A leucine on a loop of the target, a calcium-binding protein from Actinomycetes, marks this site: all three binding loops of the starting nanobody meet on it. Every structure and outcome described here comes from computation, and none has been measured.

Target sequence: MTSLSDAELDALVEQAIVDAYDEREQHAAFHALLEEHLIMPFQTSVLGVQVTVTKIDTSPGGEIVGICTRGKHRQAIGILSLPLPTPRPVGAEWIDAYRHWAC

Starting nanobody: QVQLQESGGGLVQAGGSLRLSCTTSGFTISNNTLSWFRQAPGEEREFVGAINVMLGITDYADSVKGRFTISRDNAKNTFYLQMNSLKTEDTAVYYCAKVAHLMEYRYASGEDYWGQGTQVTVSS

The two are predicted to dock like this:
Amino acid sequence: MTSLSDAELDALVEQAIVDAYDEREQHAAFHALLEEHLIMPFQTSVLGVQVTVTKIDTSPGGEIVGICTRGKHRQAIGILSLPLPTPRPVGAEWIDAYRHWAC
Amino acid sequence: QVQLQESGGGLVQAGGSLRLSCTTSGFTISNNTLSWFRQAPGEEREFVGAINVMLGITDYADSVKGRFTISRDNAKNTFYLQMNSLKTEDTAVYYCAKVAHLMEYRYASGEDYWGQGTQVTVSS
Repeated sequence: MTSLSDAELDALVEQAIVDAYDEREQHAAFHALLEEHLIMPFQTSVLGVQVTVTKIDTSPGGEIVGICTRGKHRQAIGILSLPLPTPRPVGAEWIDAYRHWAC
Repeated sequence: QVQLQESGGGLVQAGGSLRLSCTTSGFTISNNTLSWFRQAPGEEREFVGAINVMLGITDYADSVKGRFTISRDNAKNTFYLQMNSLKTEDTAVYYCAKVAHLMEYRYASGEDYWGQGTQVTVSS
């Protein structure tokens, strides 16, 4: 599976933060891009058990989280912590860019 | 800032029980996946178990299943490892962690947030 190059990721990051000047604004920029481009719901795994990511949100600290559900259970989990399914959800390159920016 | 600190280690006789605590700050444990690892001298850190209470999910290494249980107290921002029926091969430094990447939760990662460790010694 081929991931984006560092140069490709740099370009996505540059595009995302072009008008965002501090860390809070940069988190918000990535949040907006993920809301626009990441196709949800998608399935992932937590501790070997399948869960559904239904939307994204922002934690009180500004980090981007996926809202994960399993039956009636629901938890926000950092989007960078979640494994991605194969094939990856449409728009996942923006998760890669966010990870690259957070480095 | 994220901090984790283990406590409760010590010397215990084989067949005995011990409860480790991991006191945390800088994050809410209920919104995170938490784990325990252990390291014997000359070995790499070995997965012991992990918990995501809000999703109702736990996982344990085969070597400890049925003997060890992870629990938490959200009000104290603390989670625990209850170790029963201890064996001499359970002797190790035990570490608690906040899991950074769920794909690799069974492997120790430099990107995880770690405590300093607490020694558990099980005598025969």

Numbering runs sequentially along each chain and follows no antibody scheme, and the leucine is target L47. Residues belong to the nanobody unless marked as the target's. Each candidate is compared with the parent sequence, the best design so far.

What does N52R do in CDR2? Predicted binding is weaker. N52 rests against target V46 and hydrogen-bonds to target Q75, whereas the arginine candidate cannot be placed reliably. A long, charged chain probably fits poorly where a short amide sits.

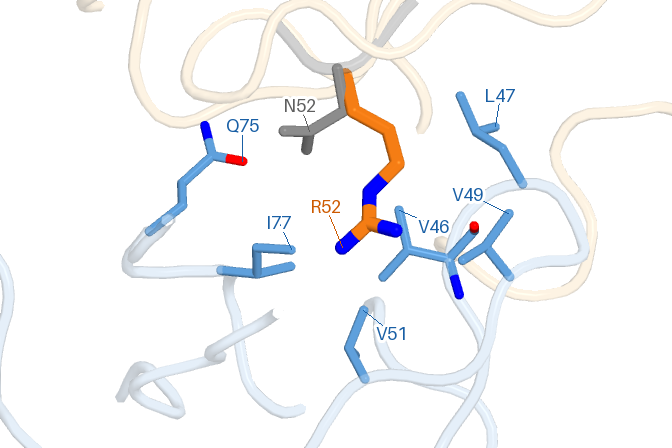
N52R is overlaid on the parent's pose near target V46 and Q75, with the old side chain gray, the new one orange and target residues blue. Dashes in these pictures mark polar contacts in a single prediction; some don't hold up in repeat predictions, and the text doesn't count them.

How does N52D fare at the same spot? Computed binding goes down, and the pose is uncertain. Aspartate keeps asparagine's size but adds a charge and loses the side-chain hydrogen-bond donor, which suggests that size alone is not enough beside target V46 and Q75.

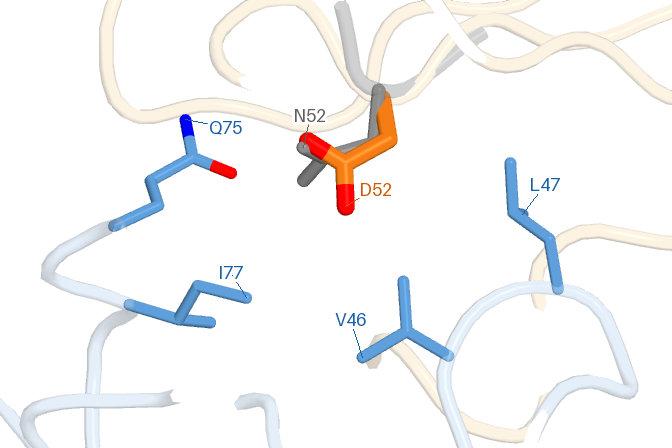
N52D is laid onto the parent's pose beside target V46, L47, Q75 and I77.

What follows from L55Q, further along CDR2? The candidate is predicted to bind more weakly. L55 lies against target V46, H73, R74 and Q75, and its backbone hydrogen-bonds to target R70. Glutamine yields no dependable pose, perhaps because its polar tip substitutes poorly for hydrocarbon packing.

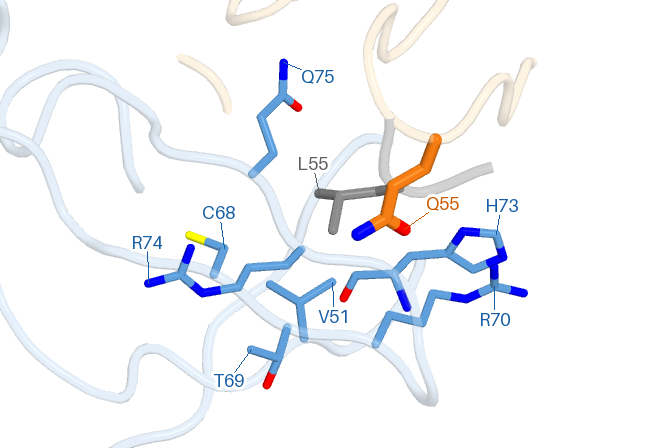
L55Q is superimposed on the parent's pose among target R70, H73, R74 and Q75.

And next door, with G56W? Predicted binding is weaker. G56 only grazes target R70, and with tryptophan the arrangement of the complex is unclear. The large ring may crowd this part of the loop.

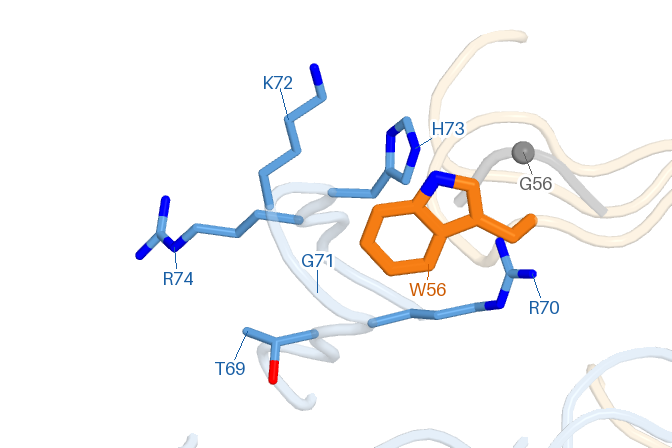
G56W is overlaid on the parent's pose along target T69 to R74.

What happens in CDR3 with H101N? Computed binding goes up, and this candidate becomes the parent sequence. Asparagine is smaller than histidine and still polar, but both merely brush target L80 and S81, so the contacts do not explain the gain.

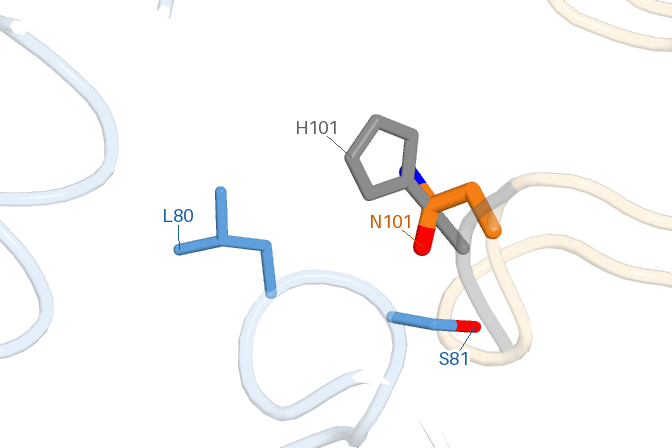
H101N is shown beside target L80 and S81.

How does the neighbouring replacement L102V compare? It is predicted to bind more weakly. L102 nestles against target V46 and I77 while its backbone hydrogen-bonds to target S81. Valine keeps only the contact with target V46, and L55 also loses touch with target R74. The shorter chain seems unable to span this hydrophobic patch.

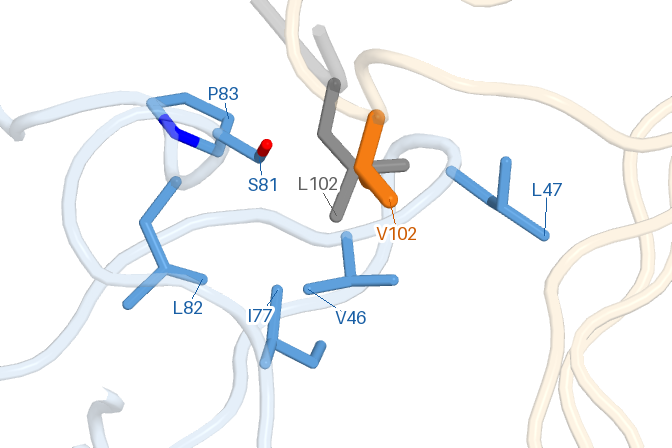
L102V appears with target V46, I77 and S81.

What comes of N52W? Predicted binding is much weaker. Where asparagine meets target V46 and bonds to target Q75, tryptophan leaves no trustworthy pose. Together with the arginine and aspartate results, this points to a need for a small, neutral, polar side chain.

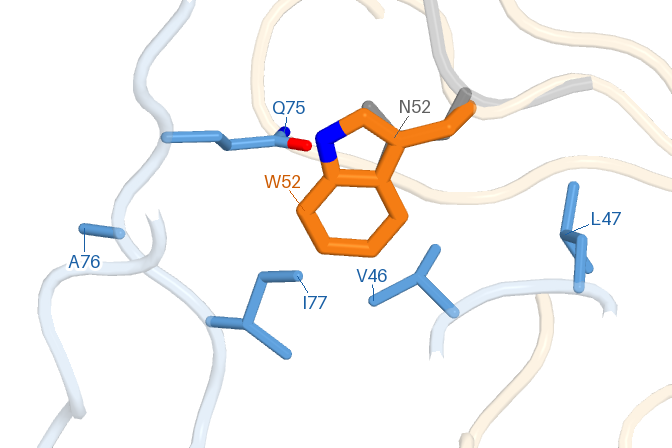
N52W is laid onto the parent's pose near target V46, Q75 and I77.

Where does L55T lead? Computed binding goes down sharply. In this parent sequence, L55 reaches target C68 and T69 as well as its earlier partners. The threonine candidate cannot be positioned with confidence; its short, partly polar side chain probably leaves much of that surface uncovered.

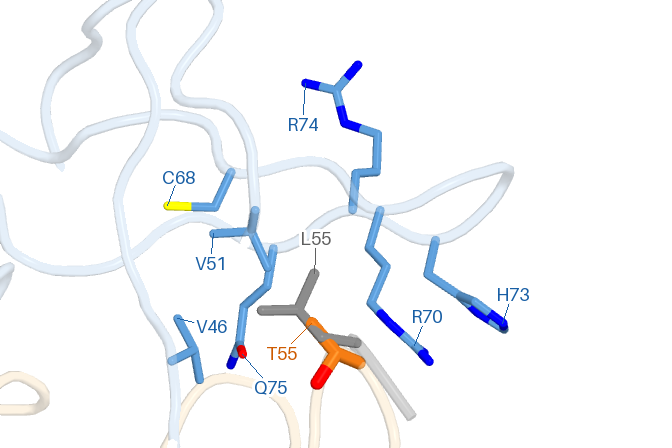
L55T is superimposed on the parent's pose amid target V46, C68, R70 and Q75.

What is the effect of L102F? Predicted binding is weaker. Phenylalanine retains target V46 and I77 and adds target Q75, but the backbone hydrogen bonds to target S81 disappear. The ring may settle in a way that draws the backbone off its partner.

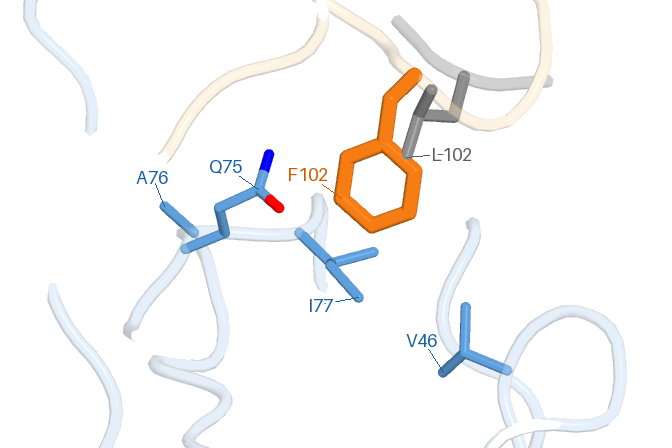
L102F is shown near target V46, Q75 and I77, with the old binder laid onto the new pose.

And L102Y? Computed binding is about the same, so leucine stays. Tyrosine lies against target V46, I77, S81 and L82 and keeps the backbone-to-backbone bond with target S81, while Y105 gains a hydrogen bond to the backbone of target L47. A ring therefore seems tolerable here if the backbone pairing survives.

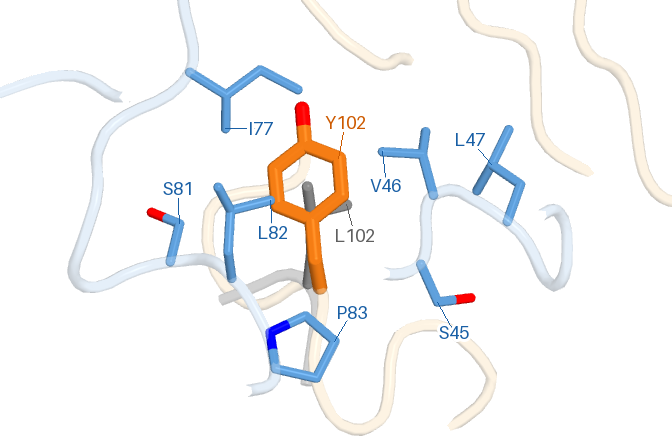
L102Y appears among target V46, I77, S81 and L82.

What does T33V do in CDR1? The candidate is predicted to bind far more weakly. T33 leans on target L47, and valine gives no reliable pose. Since the two side chains are nearly the same shape, the hydroxyl may matter, though the contacts do not show how.

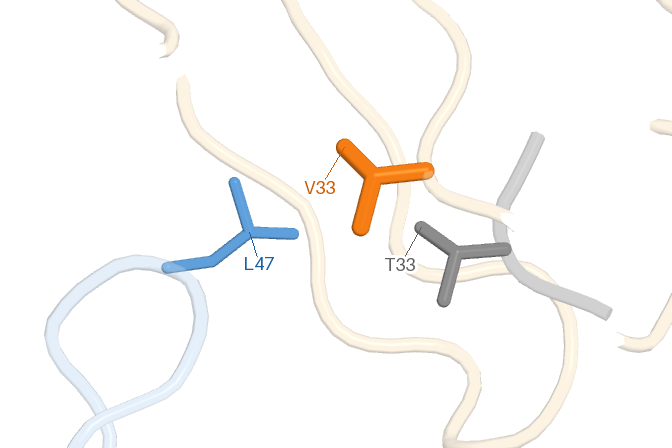
T33V is shown next to target L47.

How does G56E turn out? Predicted binding is stronger, and the replacement is carried forward. In the parent sequence, G56 now makes a backbone hydrogen bond to target R70; glutamate keeps it and adds contact with target H73. Its negative charge may suit the nearby target arginines, and its flexible chain may fit where tryptophan's rigid ring does not.

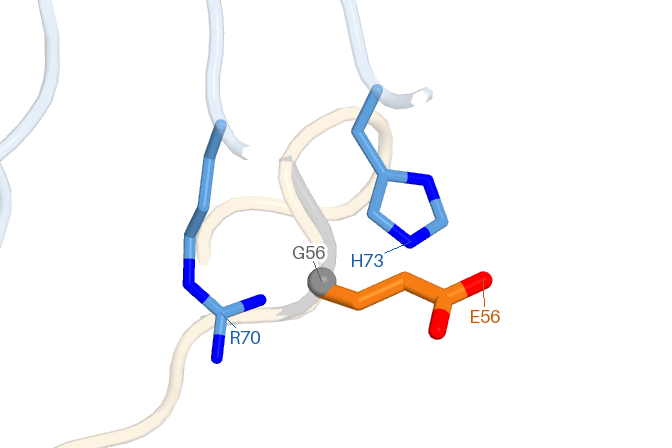
G56E appears beside target R70 and H73.

What about L55I, which swaps leucine for an isomer? Computed binding goes down steeply. Leucine touches target V46, C68, H73, R74 and Q75, but the isoleucine candidate has no well-defined placement. Like threonine, isoleucine branches next to the backbone, so shape probably matters here as well as hydrophobicity.

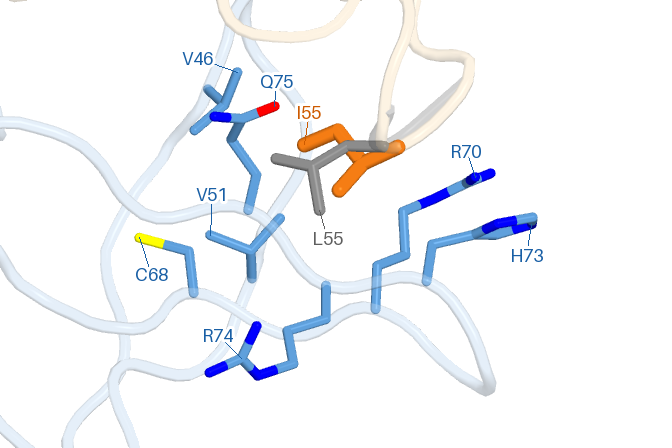
L55I is overlaid on the parent's pose among target V46, C68, H73 and Q75.

How does the same position respond to L55F? This candidate is predicted to bind more tightly and becomes the parent sequence. Phenylalanine keeps leucine's contacts, including the backbone bond to target R70, and extends its packing to target V51, T69 and R70. Elsewhere, N31 loses a backbone hydrogen bond to target Q75, and E56 loses its contacts with target R70 and H73. The ring's broader coverage apparently outweighs those losses.

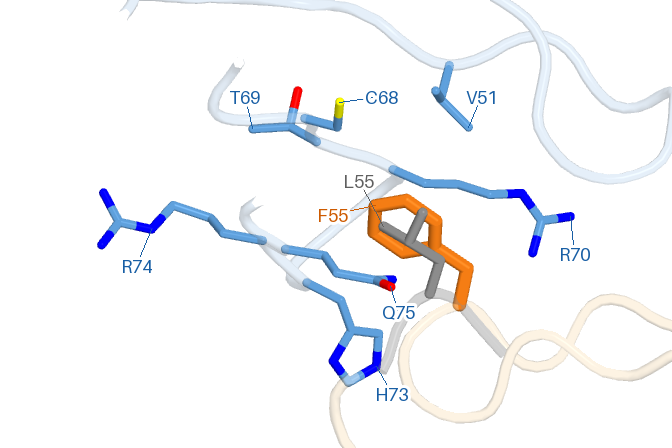
L55F is shown with target V51, C68, T69, R70 and Q75.

What does D112N change in CDR3? Predicted binding is essentially unchanged, and D112 remains. Neither residue makes lasting contact with the target, which may be why removing the charge matters little.

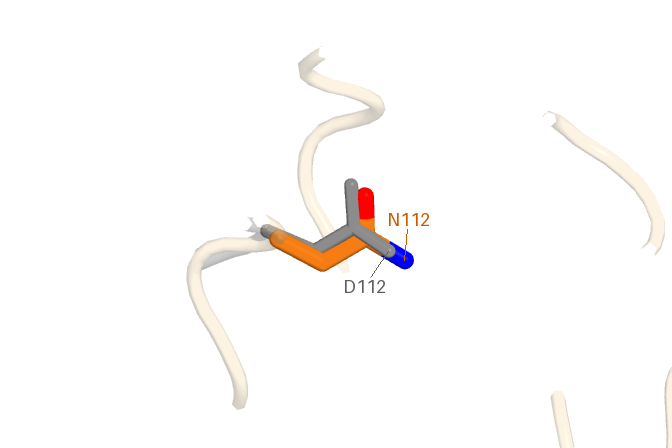
D112N is shown with no target residue close enough to draw.

What results from I51Y in CDR2? Computed binding goes down. Both residues only skim target L47, so the contacts offer no explanation. The larger tyrosine might disturb the nanobody's own packing beneath the loop.

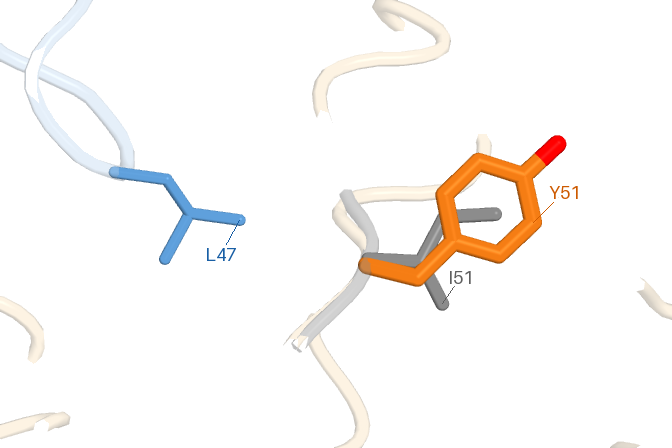
I51Y appears near target L47.

How does N101T compare? Computed binding holds about level, so N101 is kept. Asparagine lightly touches target L80 and S81, while threonine hydrogen-bonds to the backbone of target S81. Such a bond need not help, since it can simply replace one made with water.

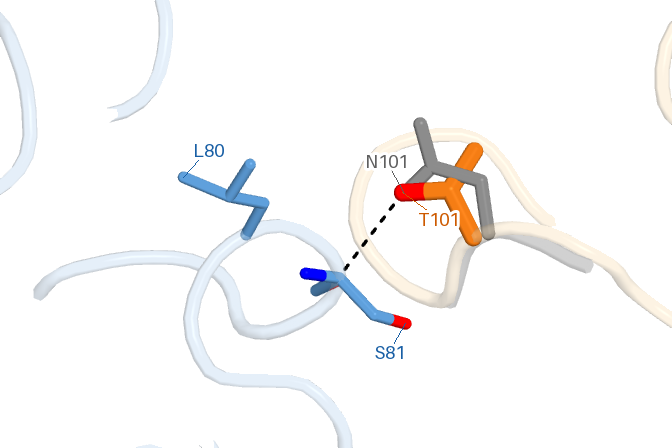
N101T is shown alongside target L80 and S81.

The best design overall is L55F+G56E+H101N, and its predicted binding is much stronger than the starting nanobody's, with a confidently modelled interface.

Its sequence is: QVQLQESGGGLVQAGGSLRLSCTTSGFTISNNTLSWFRQAPGEEREFVGAINVMFEITDYADSVKGRFTISRDNAKNTFYLQMNSLKTEDTAVYYCAKVANLMEYRYASGEDYWGQGTQVTVSS

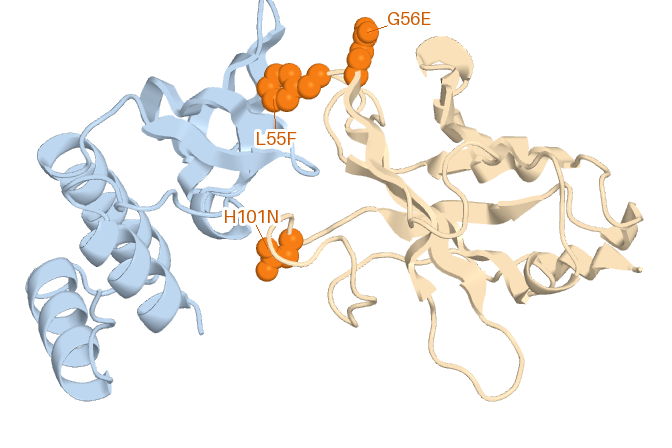
The whole final complex shows the target in pale blue and the binder in pale orange, with the side chains of L55F+G56E+H101N as orange spheres.

Against this target, the predictions favor an interface carried by CDR2 and CDR3. Position 55 does best with a large hydrophobic side chain, phenylalanine ahead of leucine, spread across the target's strands. Position 52 suits a small neutral amide that bonds to target Q75, and position 102 takes leucine or tyrosine, covering target V46 and I77 while its backbone pairs with target S81. Around these, T33, A50, I57 and Y105 surround target L47, M54 meets target H73 and Q75, and M103 lies along target S81 to P83. Glutamate is favored at 56 and asparagine or threonine at 101, although these positions make little contact in the best design.

The predictions argue against charge or bulk at 52, polar side chains or those branched next to the backbone at 55, and replacements at 102 that lose the pairing with target S81. They also disfavor valine at 33, tyrosine at 51 and tryptophan at 56.